A serine tucked between a histidine and a leucine, at the start of a helix, was the landmark of this site on the carrier domain of the nonribosomal peptide synthetase sirP from Leptosphaeria maculans. The binder was an antibody Fv. All structures and outcomes here were computed, and it would take experiments to confirm them.

Target sequence: PIEGTTERIIQEIWKDLIPELGEVSALDNFLQIGGHSLLQARLTRQLGMALGNRIPLRIVIQNPVLRDLALAIDKHI

Starting design: VH: QITLKESGPTLVKPTQTLTLTCTFSGFSPDVIYTVDSWIRQPPGKALEWLALIDFADHKRNNPSLKSRLTVTKDTSKNQVVLTMTNMDPVDTATYYCARLELETDEAYWGQGTLVTVSS VL: DIQMTQSPSSLSTSVGDRVTITCRASQGVSKWLAWYQQKPGKAPKLLIYEATSLQSGVASRFSGSGSGTDFTFTISSLQPEDVATYFCQQDYSFPYTFGQGTKLEIK

Co-folded model of the target and the binder:
Amino acid sequence: PIEGTTERIIQEIWKDLIPELGEVSALDNFLQIGGHSLLQARLTRQLGMALGNRIPLRIVIQNPVLRDLALAIDKHI
Amino acid sequence: QITLKESGPTLVKPTQTLTLTCTFSGFSPDVIYTVDSWIRQPPGKALEWLALIDFADHKRNNPSLKSRLTVTKDTSKNQVVLTMTNMDPVDTATYYCARLELETDEAYWGQGTLVTVSS
Amino acid sequence: DIQMTQSPSSLSTSVGDRVTITCRASQGVSKWLAWYQQKPGKAPKLLIYEATSLQSGVASRFSGSGSGTDFTFTISSLQPEDVATYFCQQDYSFPYTFGQGTKLEIK
């Protein structure tokens, strides 16, 4: 289940990036649901815009699971 | 000076296997997150995306070419290699390699190499 | 596969004119659309990515707009060095696909 603001933002961006993406849970792995490195770069830019803070690409690449990414982002900010 | 150079045969016969090598020069060692692609352009026709390989060795091939394509990466030589089996005259095209730097969105293209497939 | 349809296929106009080229995707591609310039015998050069973002080193007279299925590429004031073929590419859904191109000439 999606919890909190950062997880919800990630969910919305994932839906925009991956064609015909279905239901998304907080435990889903971006690379297993159709994601790849180009999309991770796009995700990084969209996260920066949505959050008002630059997010290093490394953080997104190292945290493909939605909840883990949200936690890493919140710690980075 | 950053360059990409395609190398390999310029003339192949039908049914032969084409091997093209892209050699990358001038990139900083700090450039890690890349996506390298092969694209071709038949004379007078649209560009066609062929294959890509990223920094983590994830690969994608154009499904219209089925299993004819293999892309591999040798980071120690700064090279990406495309292998294309069962060449046919319709595969005559200029073949390009390209690199996208994911952190900066900088895109780099080689000058291309014309490969002619004929009897 | 997502098909990209460009209009017009060719265009002849004068130095200083505003040039508009359109690109339509057969299904939505969000903002994931690029515009390229290709001069004869040369590799394509990326001008615009993500529909509206100007690549570094590209002149400000080039611009892009649109999202979803309908996209527009504009040269605000045509210069002699802009004679080339221009094409769009979607990079939203695999496999990535290109438009057939628009050949731009100066009359």

Binder residues are marked VH or VL, and unmarked ones belong to the target. Numbering runs sequentially along each chain rather than following an antibody scheme.

## Design 1: four changes across both chains

With VH Y33->I + VH L102->F + VH E103->W + VL S93->M, the predicted association with the target deteriorated relative to the start. VH Y33 had rested against L57 and I61, while isoleucine reached only L57. In CDR-H3, VH L102 had covered S37, L38 and A41, but phenylalanine lay against A41, R42 and R45, and VH W103 traded L57 for T44. VL M93 settled onto P19. Thinner coverage of S37 and I61 may have outweighed the new contacts, though no single change could be blamed.

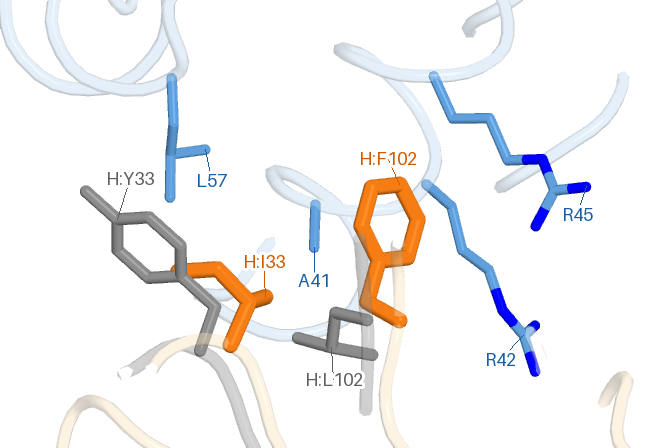
VH L102->F and VH Y33->I near A41, R42, R45 and L57, with the old binder laid onto the new pose, old side chains gray, new ones orange and target residues blue. Each close-up shows one of several predicted models, with close polar atoms joined by dashes; some don't hold up in repeat predictions, and the text doesn't count them.

## Design 2: two tyrosines

Versus the start, the VH Y33->F + VL Y96->H variant was predicted to be about an equally good binder, and it was not kept. VH F33 held on to L57 and I61 and added R58, suggesting that the ring could make these contacts without its hydroxyl. VL H96 only grazed L38, which the tyrosine had pressed against, while VH V35 came into contact with that leucine. Gains and losses may have cancelled.

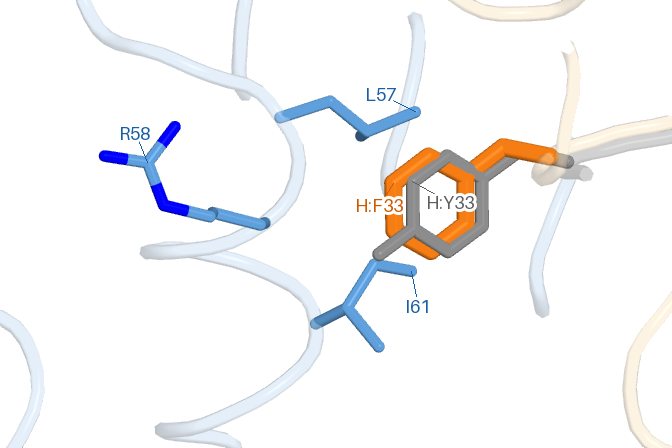
VH Y33->F beside target L57, R58 and I61.

## Design 3: threonine in CDR-H2

Given VH D54->T, predicted binding dropped. Both side chains hydrogen-bonded to S37, and threonine also touched L38. However, the binder shifted, taking VH L102 off S37 and L38 and VL W32 off L17. The branched threonine may have fitted only at the expense of other contacts, so keeping the hydrogen bond was not enough.

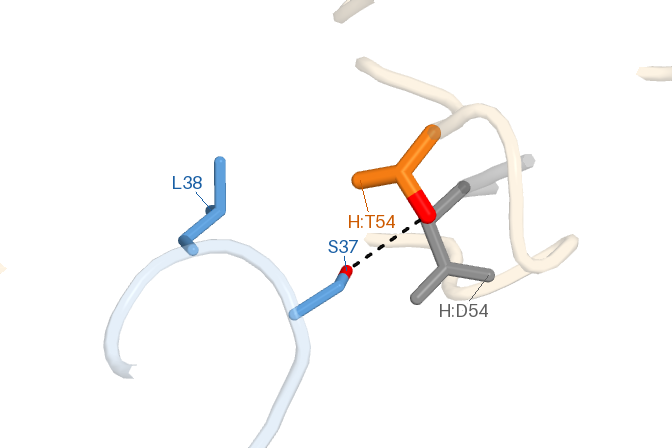
VH D54->T beside target S37 and L38.

## Design 4: resizing side chains

All told, the VH Y33->S + VH L102->W + VL Y92->I + VL S93->M variant was computed to bind more weakly. The small VH S33 lost I61 and hardly reached L57, while the bulky VH W102 sat on A41 and R42, away from S37 and L38. VL I92 left P19, VL M93 took it up, and the whole binder moved. As in design 1, losing the CDR-H1 ring and crowding CDR-H3 were both plausible causes.

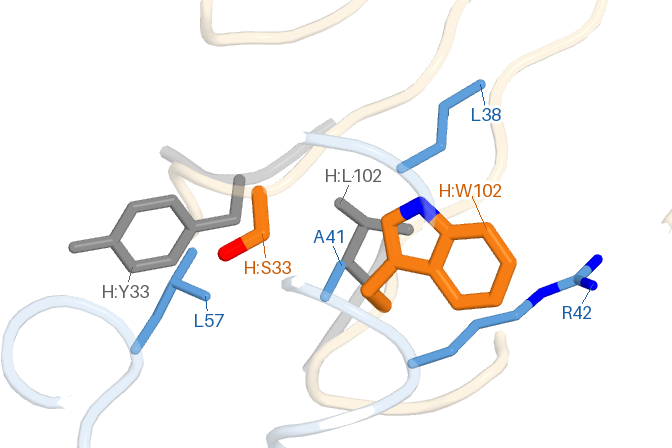
VH L102->W and VH Y33->S near target L38, A41, R42 and L57, with the old binder laid onto the new pose.

## Design 5: two CDR-H3 leucines

With VH L100->K + VH L102->N, the modelled association weakened. VH L100 had only brushed L38, and lysine found no lasting partner. VH N102 kept A41 but gave up S37 and L38, and VL Y96 also came away from L38. A polar amide was probably a poor substitute for leucine against this largely nonpolar patch, although the two changes were not separated here.

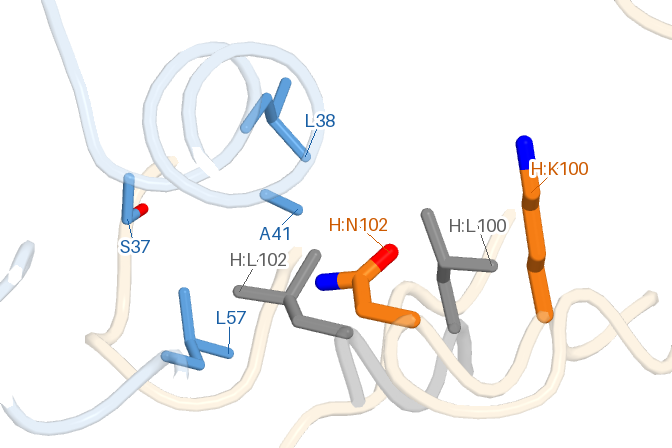
VH L102->N and VH L100->K with target S37, L38, A41 and L57.

## Design 6: aromatics in CDR-H2 and CDR-L3

Against the start, still the best design so far, VH F55->R + VL Y92->F gave the weaker binder in the prediction. VH F55 had lain against S37 and I61, whereas arginine made no stable contact. VL F92 stayed on P19, as tyrosine had. That pointed to the VH change as the likelier cost, since a flexible, charged side chain covers an isoleucine poorly.

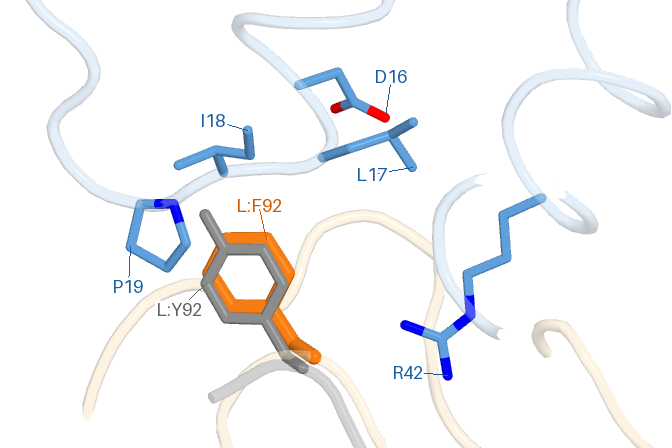
VL Y92->F with target D16, L17, I18, P19 and R42.

## Design 7: isoleucine and glutamate

Computed binding, given VH L102->I + VL Y96->E, fell sharply. Both original residues had touched L38, but the variant could not be placed reliably on the target, so its contacts offered no explanation. On chemical grounds, a charge next to L38 could have been costly, as could isoleucine's branching close to the backbone.

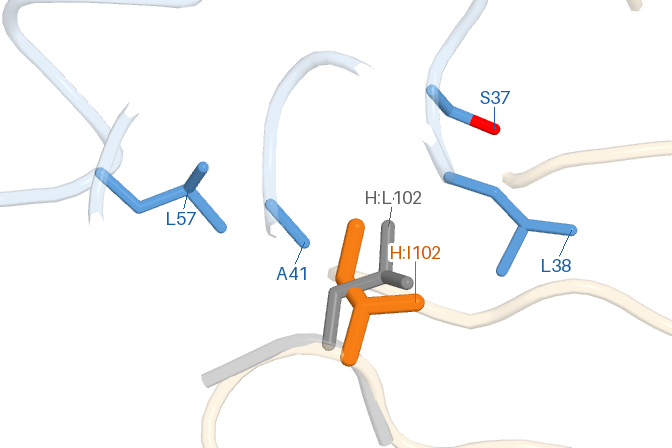
VH L102->I with target S37, L38, A41 and L57.

## Design 8: isoleucine in CDR-L3

Overall, the VL Y92->I variant was predicted to bind much like the start, which stayed in place. Isoleucine leaned on P19 just as tyrosine had. This loop proline apparently did not need an aromatic partner.

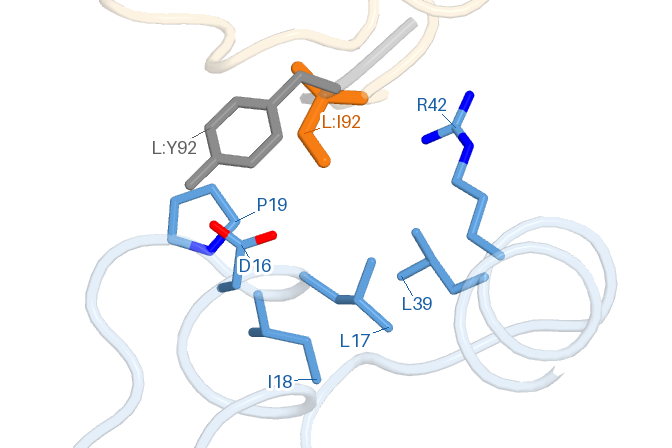
VL Y92->I with target D16, L17, I18, P19, L39 and R42.

## Design 9: asparagine alone

With VH L102->N alone, the predicted association deteriorated badly. In place of leucine's close fit against S37, L38 and A41, asparagine only skimmed A41, R45 and L57. The binder shifted, loosening VH D54 against S37 and VH E103 against L57. Because the two side chains are similar in size, leucine's hydrophobicity was probably what mattered. The contacts did not clearly explain why design 5, which included this change, suffered less.

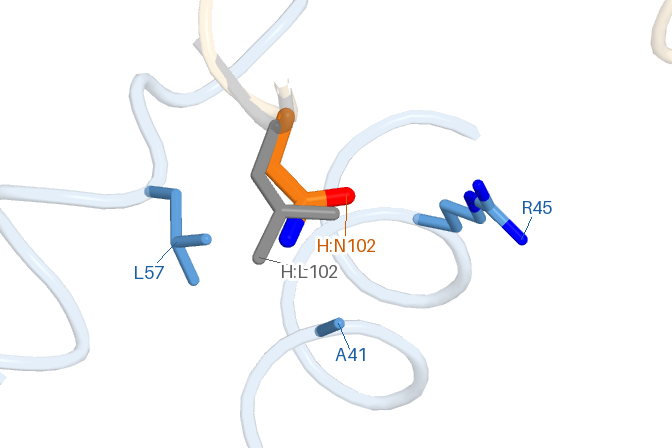
VH L102->N near target A41, R45 and L57, with the old binder laid onto the new pose.

## Design 10: glycine and serine

Versus the start, the VH D105->G + VL Y96->S variant was predicted to be the stronger binder, and it became the best design so far. VH D105 had formed a salt bridge with R45 and VL Y96 had contacted L38, yet neither replacement kept a steady hold on the target. The contacts therefore did not explain the gain. Perhaps the bridge was dispensable because VL E50 also paired with R45, and glycine let CDR-H3 relax.

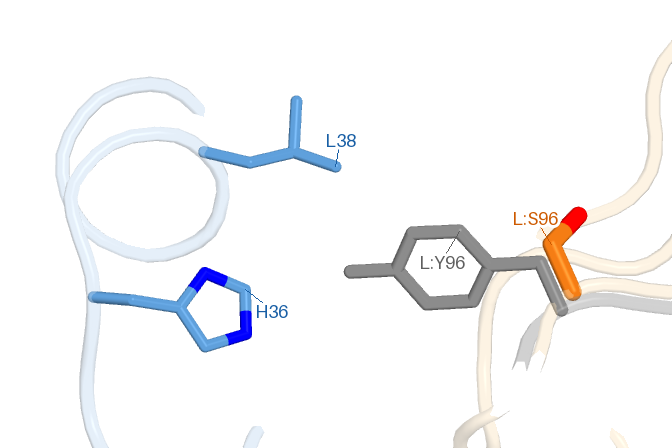
VL Y96->S with target H36 and L38.

## Design 11: alanine in CDR-L3

Given VL S93->A, predicted binding stayed about level with design 10, which remained the best design so far. Serine had made no consistent contact, and alanine just grazed P19. Removing a hydroxyl at the rim of the interface seemed to matter little.

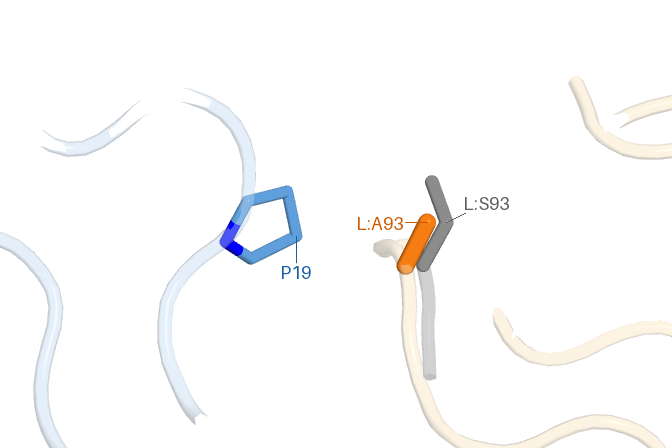
VL S93->A beside target P19.

## Design 12: arginine in CDR-L3

All told, the VL Y92->R variant was computed to bind more strongly, and the change was carried forward. Arginine still lay against P19. Elsewhere, VL F94 gained contact with H36, while VH R60 lost a hydrogen bond to it. Tyrosine and isoleucine had also covered the proline, so the advantage may have come from placing a positive charge near the acidic D16 and E20, although no salt bridge to either appeared.

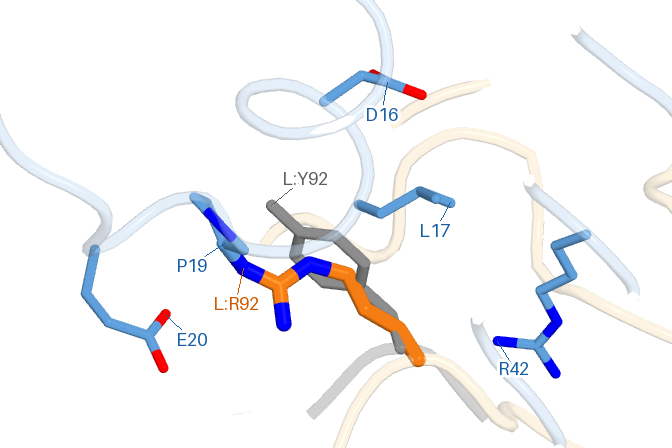
VL Y92->R with target D16, L17, P19, E20 and R42.

## Design 13: changes in three loops

With VH R60->H + VL T52->S + VL S93->A + VL S96->Y, the modelled association improved over design 12, and all four changes were kept. The restored VL Y96 reached L38, which serine had not. VH H60 brushed H36, where arginine had brushed both G35 and H36, and VL positions 52 and 93 had no lasting contacts before or after. Covering the hydrophobic L38 was the most visible gain, but that change was not tested alone.

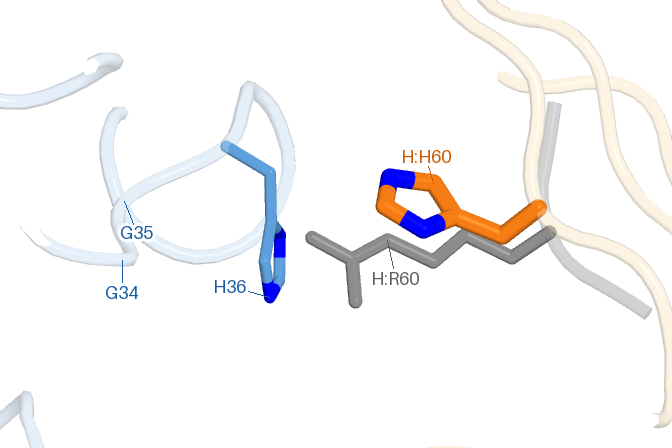
VH R60->H with target G34, G35 and H36.

## Design 14: charges and rings

Versus design 13, the VH F55->R + VH E103->I + VL E50->L + VL Y96->F variant was predicted to be a far weaker binder. VH R55 lost the ring's contact with I61, VH I103 scarcely met L57, and VL L50 could not replace the salt bridge to R45. VL F96 stayed on L38. With VH D105 already gone, leaving R45 without an acidic partner may have been especially costly, alongside the poorer coverage of L57 and I61.

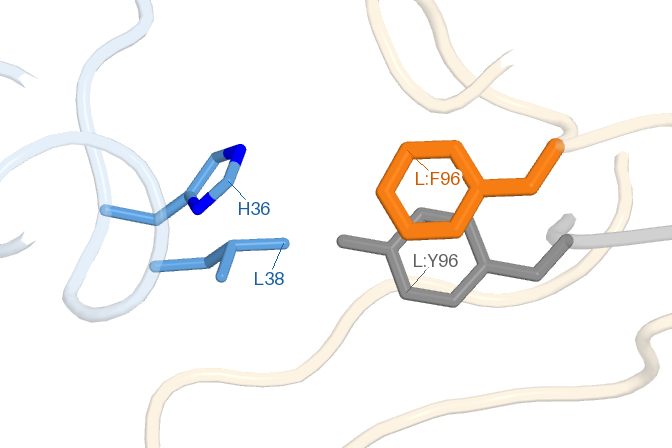
VL Y96->F with target H36 and L38.

## Design 15: glutamate in CDR-H3

Predicted binding, given VH L102->E, dropped steeply. Leucine had still been seated on S37, L38 and A41, and no trustworthy arrangement of the complex emerged for glutamate. The likely problem was the cost of stripping water from a carboxylate against a mostly nonpolar surface, in line with the asparagine result.

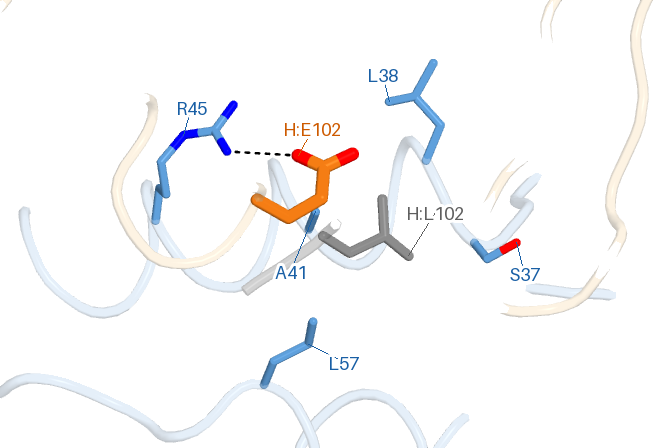
VH L102->E with target S37, L38, A41, R45 and L57.

## Design 16: CDR-H1 and CDR-L3

On balance, the VH Y33->E + VL F94->Q variant was computed to bind more weakly than design 13. VH E33 kept L57 and formed a salt bridge with R58, but lost the tyrosine's contact with I61. VL Q94 only skimmed H36, where phenylalanine had fitted closely. Even another new salt bridge, from VH E103 to R54, did not compensate, suggesting that the rings together were worth more than these charge pairs.

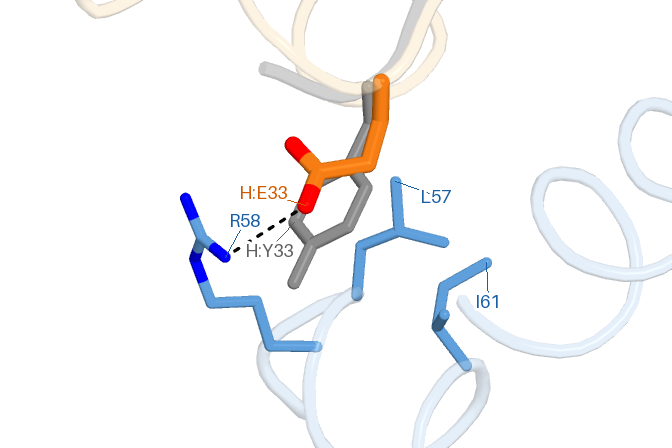
VH Y33->E beside target L57, R58 and I61.

## Design 17: an added hydroxyl

With VL F94->Y, the predicted association deteriorated. Either ring rested on H36, but with tyrosine present VH V35 lost contact with L38. The hydroxyl may have disturbed the neighbouring packing, though the contacts did not show how.

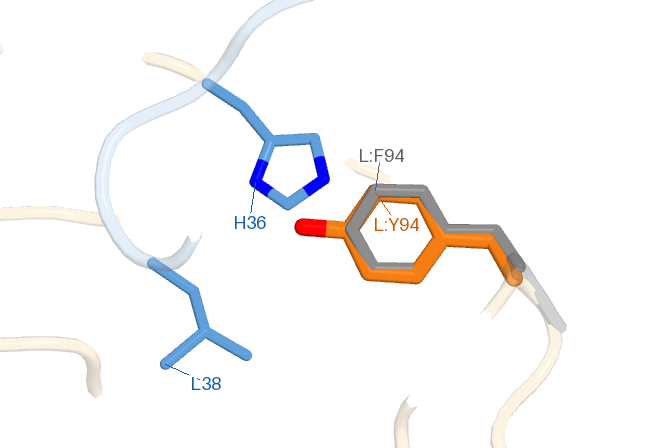
VL F94->Y with target H36 and L38.

## The best design and what the target favored

Design 13 was the best overall and was predicted to bind far better than the start, with a confidently modelled interface. Its net changes were VH R60->H + VH D105->G + VL T52->S + VL Y92->R + VL S93->A.

Final sequence: VH: QITLKESGPTLVKPTQTLTLTCTFSGFSPDVIYTVDSWIRQPPGKALEWLALIDFADHKHNNPSLKSRLTVTKDTSKNQVVLTMTNMDPVDTATYYCARLELETGEAYWGQGTLVTVSS VL: DIQMTQSPSSLSTSVGDRVTITCRASQGVSKWLAWYQQKPGKAPKLLIYEASSLQSGVASRFSGSGSGTDFTFTISSLQPEDVATYFCQQDRAFPYTFGQGTKLEIK

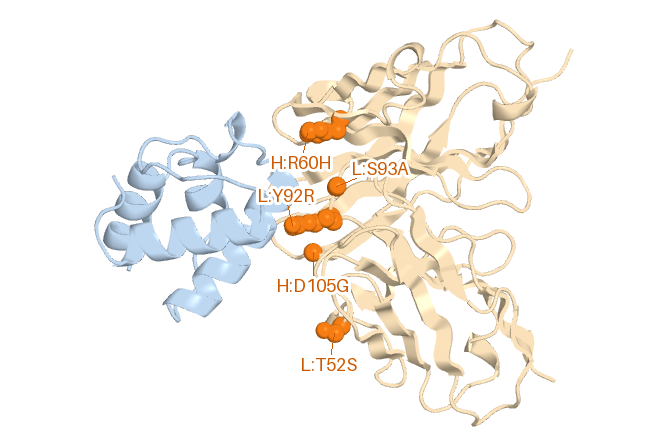
The whole final complex, with the target pale blue, the binder pale orange and side chains that differ from the start as orange spheres.

The predictions favored a hydrophobic centre, above all leucine at VH 102 against S37, L38 and A41, with VH V35 and VL Y96 also around L38, although the VL 96 ring was not indispensable. They favored aromatic rings at VH 33 and VH 55 over the L57 and I61 patch, phenylalanine at VL 94 against H36, and aspartate at VH 54 for S37. The best design paired R42 and R45 with the acids VL D91 and VL E50, did without a second acid for R45 at VH 105, and placed arginine at VL 92 beside P19.

The clearest things to avoid in the predictions were asparagine or glutamate at VH 102, threonine at VH 54 and tyrosine at VL 94. Combinations that put a bulky ring at VH 102, removed the ring at VH 33 or VH 55, or took the acid from VL 50 also fared worse, even when they gained contacts elsewhere.